The target is a glycosyl transferase from Anaeromyxobacter.

Target sequence: MKIALVSPPFVAVPPRGYGGTELVVHELVRGLTAAGHHVTLFATGDSRAPDLRFVYPAPVWPPDPQAEVVHCRHAARAIAREHFDVVHAHTPSMVSFAEGIGAPCVYTLHHAHYDQLTEVYLRRRDVLYVAISARQAQLEPQLDCQIVHHGLDPRSYPLGRGDGDYAAFLGRLAPCKAPELAIAAARAVGISIRIAGEVHPVDATPDWMAVMASALTQPGVLHLGETGGARKARFLGGARALLMPLRWEEPFGLVMIEAMLCGTPVIAYSRGAAPEVVDEGTTGFLVEDEHEMAAVLAQLDRFDRAGCRRRAAARFSSRRMVRDYERVYARAIAGAGILAGGAEESSYAG

Starting minibinder sequence: MSEKEKKDERDLKELKVEIVKILDKLFKGVDEAKKKGLPKSKIAEVFEEALASFEELLKKYKDNDQAVAVAEFFIKKLGRKMLDELSQ

Folding the sequences together gives this model.
């Protein structure tokens, strides 16, 4: 197939640091190309792809809605002039251009539920929407989403031994990710903890900053800053467990499958996608609070890390993700043929 | 526990107290500036004073890896928060 992928203009593909969406898009570029598809990537000019198209030579940061519109308009114009079998959008503004591009459009929701975005999506019923978890699909009942779990190349996440004997936290350092609860769990059982992730200004209240001052100054707590690539894989592979005390409806939690591929069990609150991503006893454990998290963390001496990796590679490989998207693309193409054969209500072609 | 480990734990206890004092002064200063309707340049001055205080903590605790990491976390967090405040 001839496939156009449209990434946001805010982070390069692949990302150098933080960028869950852009990491998944990178896996798609590689995996779809390896499967014999012709892939055109619309992203920033410092991205890597066999056929890269861009307006912005470098990431637009901080995120700017007008820059997203300009980027998506450029992509839409190029797609309309060239024949593509399918367009796969990873940025919301591209949905608004779906009618005029002359190809079936697939959109993957990388974000949590937001009423105003769902209202925009409902105006484009000719777009095939993809949720990245069953839980996300349940929270978007009006979109009738297909479901495709994220996937990563297991070769980028070598099996680790957990011999650093620390708990890990990896994610945006914000109240919704609750790094202080991960710290509390590890310190309650005398296990050191290493905290990695992006420092972000959003939701930083005075009260939360005071909580973090107390949490980060306890003995055995180390903040590593941002991490990516091979350094991230070594960090996860050296960890006793990844702690995920999330208090919100996380759409997937890519860091969970990153840890599992390294053989590192995930101890997660039973929220968002965690119940469907974590295989209880095999790739991790679902807990209800930091006391249960601490208890599980203390009892991991016989955990089968090789079995964890094998299970994660079977469920969450980039090869499996590509096969799932090939089926979604086939549905989008077949659905466009049905719409084109019926009463014409839209200029959606293909 | 080694003498260095004992010193590092004392350093962290002192650092916690120092951070809480800097944050309290910062947020009270920002609240007072907003209550008085002062220009954003005055809010920026309050943030810059707090950032300077954290930079002094980096120097004070330079031999304690954890203390340096904690001070750097707050410098980055407050620097980004200041930019967010000034963009509103």
């Amino acid at each position: 197939m001839k496939i156009a992928l449209v990434s946001p203009p805010f982070v390069a593909v692949p990302p150098r640091g933080y960028g869950g969406t852009e990491l998944v898009v990178h896996e798609l570029v590689r995996g779809l190309t390896a499967a014999g598809h012709h892939v055109t990537l619309f992203a920033t000019g410092d991205s890597r792809a066999p056929d890269l198209r861009f307006v912005y030579p470098a990431p637009v940061w901080p995120p700017d809605p007008q820059a997203e519109v300009v980027h998506c308009r450029h992509a839409a114009r190029a797609i309309a002039r060239e024949h593509f079998d399918v367009v796969h959008a990873h940025t919301p503004s591209m949905v608004s251009f779906a009618e005029g591009i002359g190809a079936p459009c697939v959109y993957t929701l990388h974000h949590a539920h937001y009423d105003q975005l769902t209202e925009v999506y409902l105006r484009r019923r000719d777009v095939l929407y993809v949720a990245i978890s069953a839980r996300q699909a349940q929270l978007e009942p009006q979109l009738d989403c297909q479901i495709v779990h994220h996937g990563l190349d297991p070769r980028s996440y070598p099996l680790g031994r957990g011999d650093g004997d620390y708990a890990a936290f990896l994610g945006r350092l914000a109240p919704c990710k609750a790094p202080e609860l991960a710290i509390a769990a590890a310190r309650a059982v005398g296990i050191s903890i290493r905290i990695a992730g992006e420092v972000h200004p959003v939701d930083a209240t005075p009260d939360w900053m005071a909580v973090m001052a107390s949490a980060l100054t306890q003995p055995g707590v180390l903040h590593l800053g941002e991490t990516g690539g091979a350094r991230k894989a070594r960090f996860l592979g050296g960890a006793r467990a990844l702690l995920m005390p999330l208090r919100w409806e996380e759409p997937f939690g890519l860091v969970m499958i990153e840890a599992m591929l390294c053989g590192t069990p995930v101890i997660a609150y039973s929220r968002g996608a965690a119940p469907e991503v974590v295989d209880e006893g095999t790739t991790g454990f679902l807990v209800e609070d930091e006391h249960e998290m601490a208890a599980v963390l203390a009892q991991l001496d016989r955990f089968d890390r090789a079995g964890c990796r094998r299970r994660a590679a079977a469920r969450f490989s980039s090869r499996r993700m590509v096969r799932d998207y090939e089926r979604v693309y086939a549905r989008a193409i077949a659905g466009a043929g049905i719409l084109a054969g019926g009463a014409e209500e839209s200029s959606y072609a293909g | 526990m080694s003498e260095k480990e004992k010193k590092d734990e004392r350093d962290l206890k002192e650092l916690k107290v120092e951070i809480v004092k800097i944050l309290d002064k910062l947020f009270k200063g920002v609240d007072e500036a907003k209550k008085k309707g002062l220009p954003k340049s005055k809010i920026a001055e309050v943030f810059e004073e707090a950032l300077a205080s954290f930079e002094e903590l980096l120097k004070k605790y330079k031999d304690n890896d954890q203390a340096v990491a904690v001070a750097e976390f707050f410098i980055k967090k407050l620097g980004r928060k200041m930019l967010d405040e000034l963009s509103q």

Every structure here is predicted, and every verdict on binding is computed from those structures rather than measured.

With p.Leu12Asn/p.Lys16Leu, is the binder expected to become less sticky toward the target?

Prediction: Yes, far less sticky. In the binder's first helix, Leu12 rests against target Thr217, while Lys16 touches that threonine and hydrogen-bonds to target Ser214. The candidate has no reliably placed complex. Asparagine makes a greasy contact polar and leucine cannot supply the hydrogen bond, so either could be responsible. The starting sequence remains the working design.

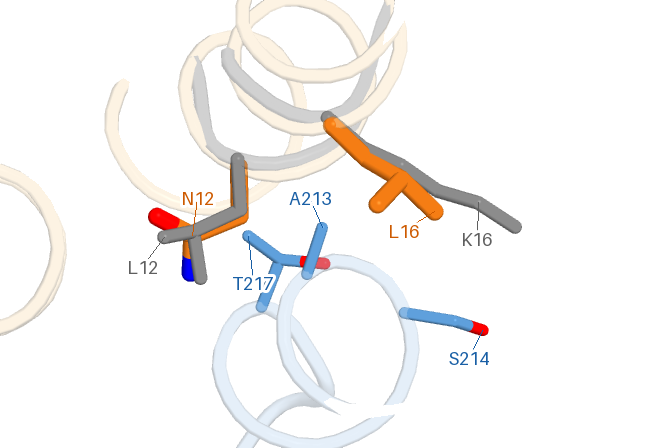
Binder p.Leu12Asn/p.Lys16Leu laid onto the earlier pose, with old side chains gray, new ones orange, and target Ala213, Ser214 and Thr217 blue. Dashes in these pictures mark polar contacts in a single prediction; the description keeps to bonds found in a majority of the models.

Does p.Lys16Leu/p.Val20Leu compromise predicted binding?

Prediction: Yes, severely. The binder again gives up the amino group that Lys16 offers to target Ser214, this time while enlarging Val20, which has no consistent target contact. No convincing binding arrangement emerges, and this pair alone cannot tell us which substitution matters. The working design is unchanged.

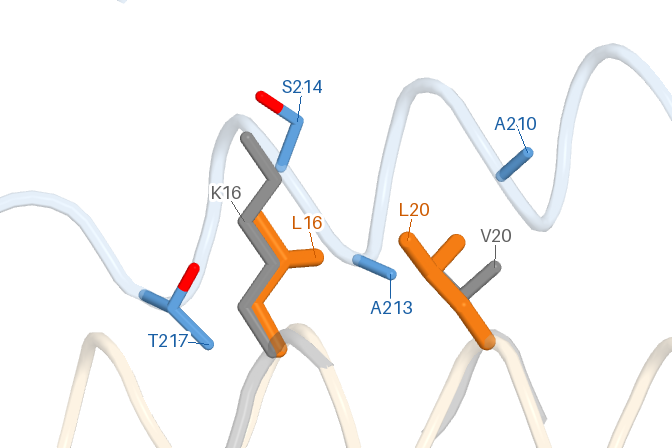
Binder p.Lys16Leu/p.Val20Leu laid onto the earlier pose, beside target Ala210, Ala213, Ser214 and Thr217.

Does p.Val20Leu alone represent an improvement in modelled binding?

Prediction: Yes, an improvement. Leucine extends one carbon farther than valine and reaches target Ala210, plausibly covering an exposed methyl group on the target helix. The previous loss therefore seems to stem from replacing binder Lys16, alone or in that combination. The working design takes on Leu20.

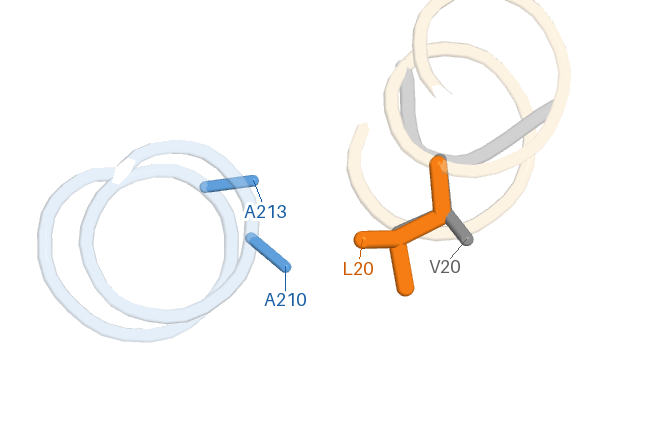
Binder p.Val20Leu with target Ala210 and Ala213.

How is p.Ala69Asn/p.Asp84Trp expected to affect recognition of the target?

Prediction: Recognition improves. In the binder's third helix, Ala69 only grazes target His223, and Asp84 only grazes target Pro201. Asn69 settles against target Leu222 and His223 and hydrogen-bonds to the histidine's backbone, while Trp84 lies against the proline.

An amide suits a strand's exposed backbone, and a broad aromatic face suits a proline ring, so both may contribute. Elsewhere, binder Gln66 gains a hydrogen bond to the backbone of target Gly220, while binder Lys77 loses its bonds to target Leu173 and His200. Both substitutions join the working design.

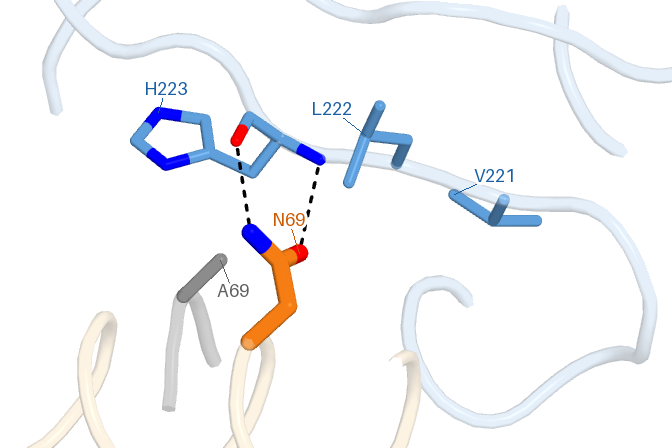
Binder p.Ala69Asn with target Val221, Leu222 and His223.

Is p.Leu12Val/p.Phe27Met worth synthesizing if the goal is tighter binding?

Prediction: No, it probably binds worse. Binder Phe27 spans target Thr205, Pro206 and Met209, whereas methionine keeps only the proline. Val12 still meets target Thr217, but its binder neighbours Glu9 and Leu15 lose touch with target Pro219 and Thr217, respectively. Thinner packing along the first helix may explain the drop, though neither substitution can be singled out. Neither is kept.

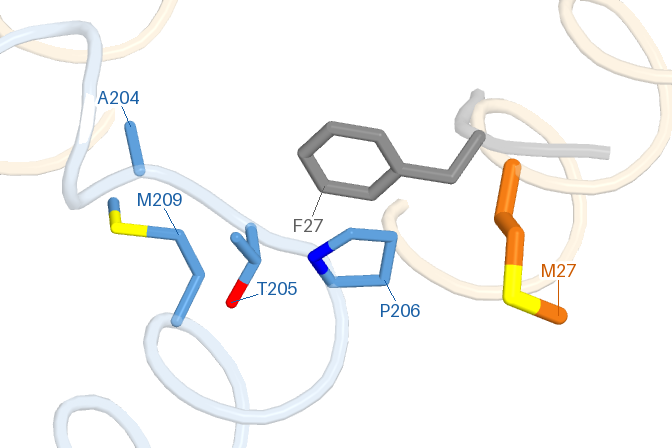
Binder p.Phe27Met with target Ala204, Thr205, Pro206 and Met209.

For p.Ile19Gln/p.Leu78Phe, in which direction, if any, does predicted binding move?

Prediction: Sharply downward. Binder Ile19 covers target Ala213, and binder Leu78 just brushes target Met209. With both replaced, the binder has no dependable position on the target. Glutamine may be too polar for the alanine patch, or phenylalanine too bulky for its space in the third helix. The pair is dropped.

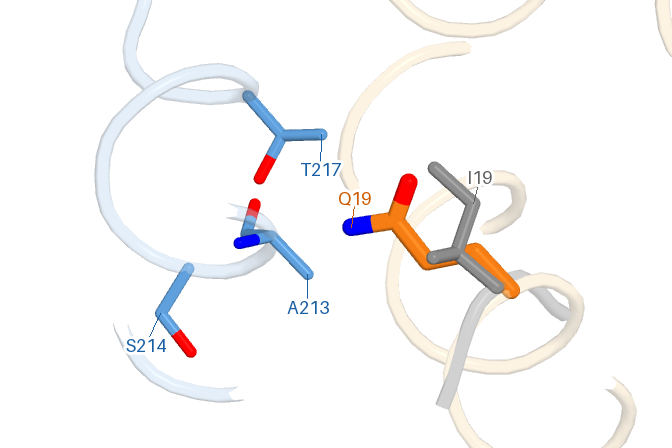
Binder p.Ile19Gln laid onto the earlier pose, beside target Ala213, Ser214 and Thr217.

With p.Lys16Leu alone, is the working design expected to become less sticky?

Prediction: No, about equally sticky. Leucine preserves the lysine's contacts with target Ser214 and Thr217 and adds Ala213, which binder Ile19 relinquishes. This contrasts with the earlier pairs containing Leu16. In the current working design, Lys16 already lacks its hydrogen bond to the serine, and the added third-helix contacts may make the position less critical. Lys16 stays.

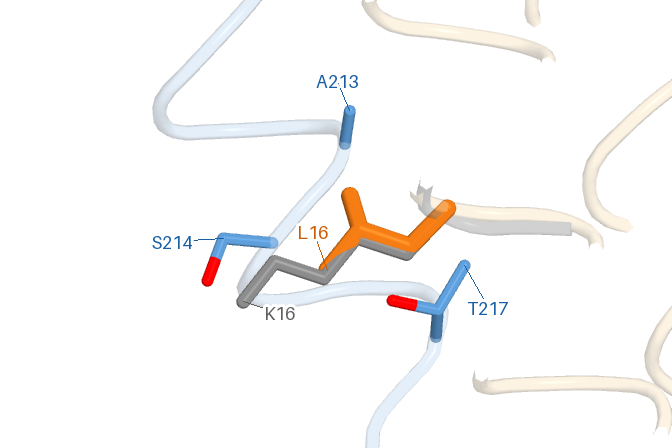
Binder p.Lys16Leu with target Ala213, Ser214 and Thr217.

Is modelled binding compromised by p.Leu78Ile?

Prediction: No, it is essentially intact. Leucine and isoleucine both make only glancing contact with target Met209. Moving the branch point preserves size and hydrophobicity, which is probably enough at a binder position so marginal to the interface. The working design keeps Leu78.

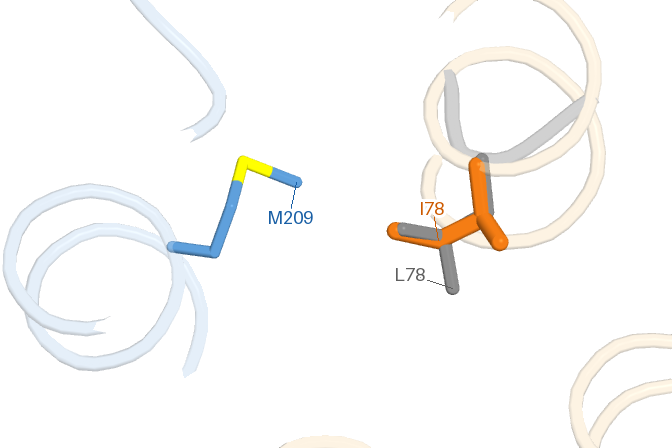
Binder p.Leu78Ile with target Met209.

Does p.Phe27Asn improve predicted binding to the target?

Prediction: No, it is neither clearly better nor worse. Asparagine retains target Pro206 but gives up Thr205 and Met209, and binder Lys77 picks up contact with that methionine. The aromatic ring thus appears dispensable. Since binder Met27 sheds the same contacts, their loss alone is a poor explanation for the p.Leu12Val/p.Phe27Met result. Phe27 remains.

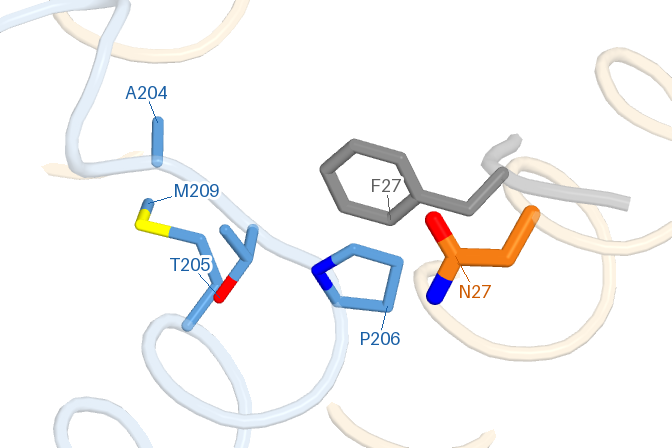
Binder p.Phe27Asn with target Ala204, Thr205, Pro206 and Met209.

What is the expected effect of p.Phe74Arg on how well the binder recognises the target?

Prediction: Recognition suffers greatly. Phe74 reaches from the binder's third helix to target Met209 and Ala213, a nonpolar stretch of helix. The arginine candidate yields no trustworthy complex. A likely reason is that burying its charge would strip away water without providing an acidic partner in return. Phe74 is retained.

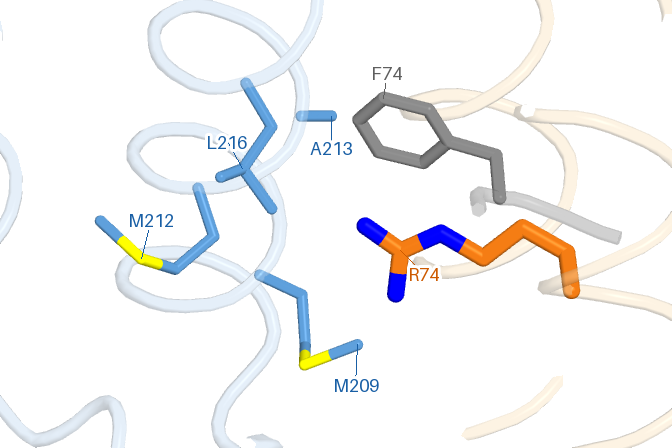
Binder p.Phe74Arg with target Met209, Met212, Ala213 and Leu216.

For tighter binding, would p.Leu12Val/p.Lys77Ile be worth making?

Prediction: Probably not; binding looks unchanged. Binder Lys77 forms a salt bridge with target Glu198. Isoleucine forfeits it but keeps target Val199 and adds Pro201, Ala204 and Met209, so nonpolar packing may substitute for the charge pair.

Binder Val12 still touches target Thr217, while binder Glu9, Leu15 and Ile19 lose contacts. The substitutions could each be neutral or could offset one another, and neither is carried forward.

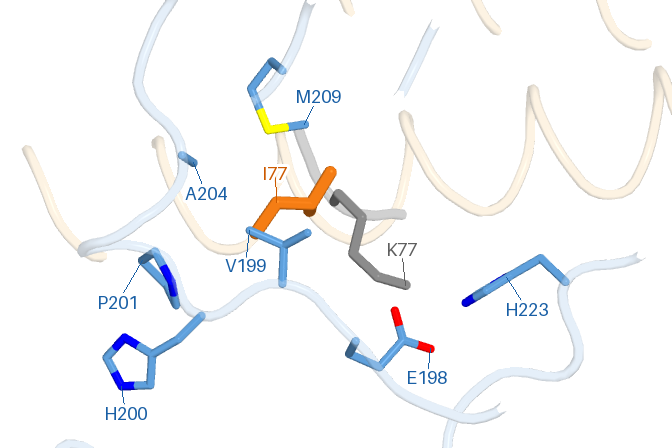
Binder p.Lys77Ile with target residues including Glu198, Val199, Pro201, Ala204 and Met209.

Which way, if at all, does p.Lys81Ile shift computed binding?

Prediction: There is no clear shift. Binder Lys81 lies along target Pro201 and Ala204 and hydrogen-bonds to the proline's backbone. Isoleucine holds on to the alanine alone. That bond may be worth little because water competes for it at the edge of the site. The working design keeps Lys81.

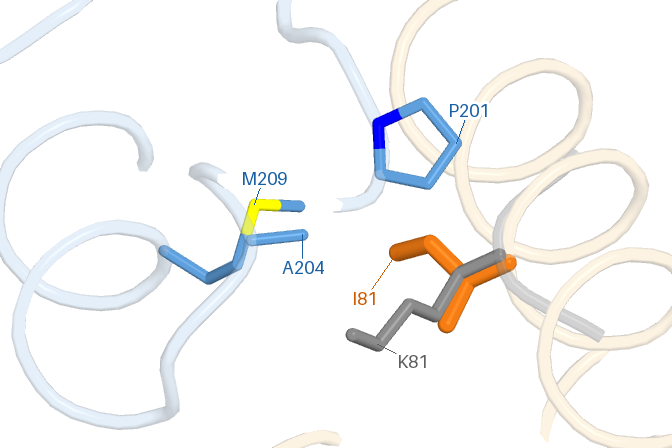
Binder p.Lys81Ile with target Pro201, Ala204 and Met209.

Should we expect a less sticky binder from p.Ile19Ser/p.Val70Ser?

Prediction: Yes, much less sticky. Binder Ile19 and Val70 approach the same target helix from different binder helices, meeting target Ala213 and Leu216, respectively. With serines there, the binder's placement becomes uncertain. Small polar side chains probably cover this greasy surface poorly, although the share of each substitution is unknown. Both are discarded.

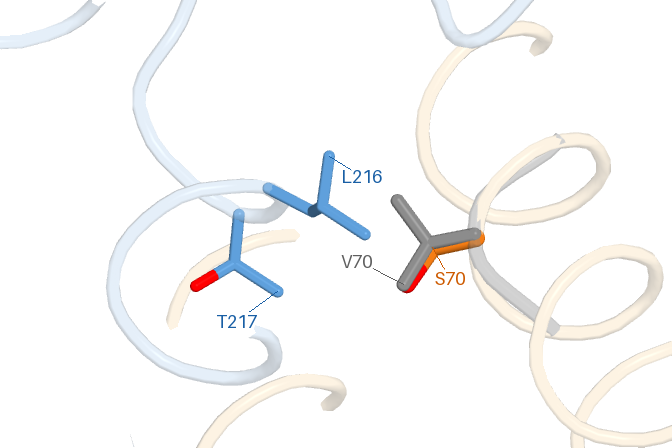
Binder p.Val70Ser laid onto the earlier pose, beside target Leu216 and Thr217.

Does p.Phe73Gln weaken the binder's predicted hold on the target?

Prediction: Yes, drastically. Binder Phe73 nestles among target Leu173, Val199, Met212, Leu216 and His223, where loops, helix and strand form a largely hydrophobic pocket. Glutamine leaves no well-defined complex, presumably because a flexible, polar side chain cannot fill that space as the ring does. Phe73 stays.

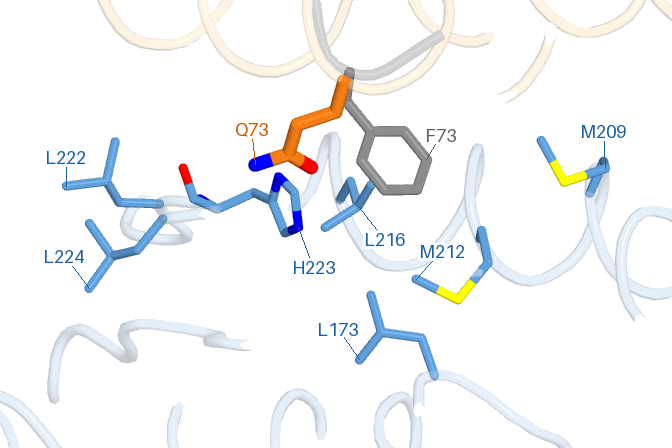
Binder p.Phe73Gln laid onto the earlier pose, among target residues including Leu173, Met212, Leu216 and His223.

Is p.Val70Leu an improvement in modelled binding?

Prediction: No, a large regression. Leucine keeps valine's contact with target Leu216 and adds Thr217. However, binder Gln66 loses its hydrogen bond to target Gly220 and its packing against Val221, and binder Leu15 parts from target Thr217. The longer side chain may act as a wedge in an already snug spot. The same exchange that suits binder position 20 is a poor fit here, and Val70 remains.

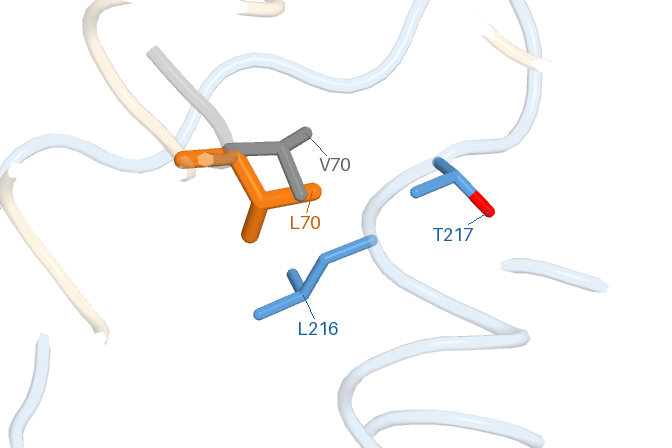
Binder p.Val70Leu with target Leu216 and Thr217.

How does predicted recognition respond to p.Leu23Arg/p.Arg80Lys?

Prediction: It suffers badly. Binder Leu23 leans on target Met209, and binder Arg80 forms a salt bridge with target Glu198. The candidate cannot be positioned with confidence. Because lysine preserves the positive charge, placing arginine against the methionine is the more suspicious change, but neither is tested alone. The working design takes neither.

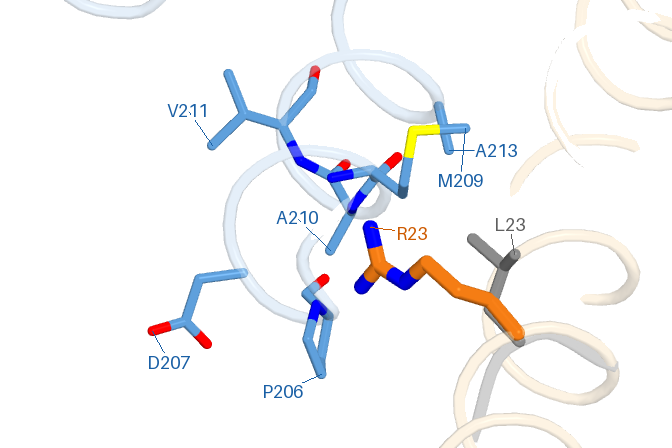
Binder p.Leu23Arg laid onto the earlier pose, near target residues including Pro206, Met209, Ala210 and Ala213.

Does p.Trp84Met merit synthesis as a route to tighter binding?

Prediction: No, it probably binds worse. Methionine still meets target Pro201 and also reaches Val202, but binder Lys81 loses both its packing and its hydrogen bond with the proline. Tryptophan's flat, rigid ring may seat this target loop better than a flexible chain can. Trp84 is kept.

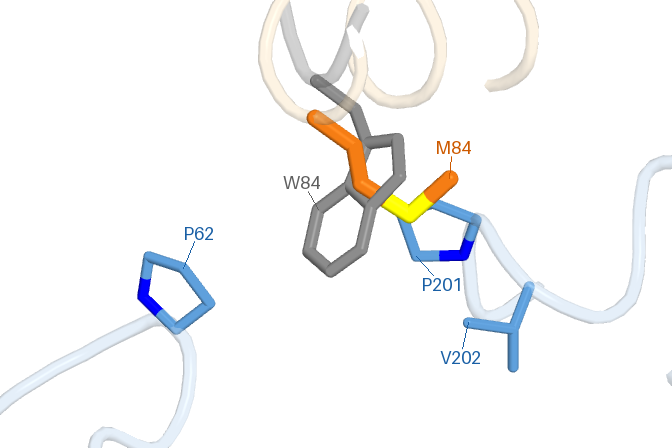
Binder p.Trp84Met with target Pro62, Pro201 and Val202.

The best design overall carries p.Val20Leu/p.Ala69Asn/p.Asp84Trp. It has a confidently modelled interface and is predicted to bind far better than the starting sequence.

Final sequence: MSEKEKKDERDLKELKVEILKILDKLFKGVDEAKKKGLPKSKIAEVFEEALASFEELLKKYKDNDQAVNVAEFFIKKLGRKMLWELSQ

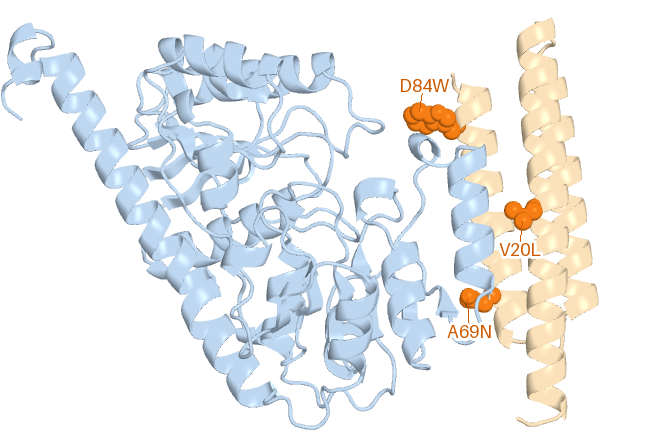
The whole final complex, with the target pale blue, the binder pale orange, and the side chains that differ from the start as orange spheres.

So what does this target want? The predictions favor a hydrophobic face against the target helix running through Met209, Ala213 and Leu216. On the binder, that means phenylalanine at 73 to fill the pocket, phenylalanine at 74 beside it, compact valine at 70, and leucine at 20 to reach target Ala210. Nonpolar Leu12, Ile19 and Leu23 also look worth preserving, though their evidence comes from paired substitutions.

Around that core, the predictions favor binder amides at 66 and 69 that hydrogen-bond to the target backbone, and tryptophan at 84 against target Pro201. Binder positions 27, 78 and 81 tolerate the single substitutions tried, and 77 accepts isoleucine within a pair. Lysine is the safer choice at 16, where tolerance of leucine depends on the rest of the sequence.

The changes to avoid, by these predictions, are charged or polar side chains in the hydrophobic core and extra bulk at binder position 70. Added size looks most useful where a side chain falls short of the target and has room to grow.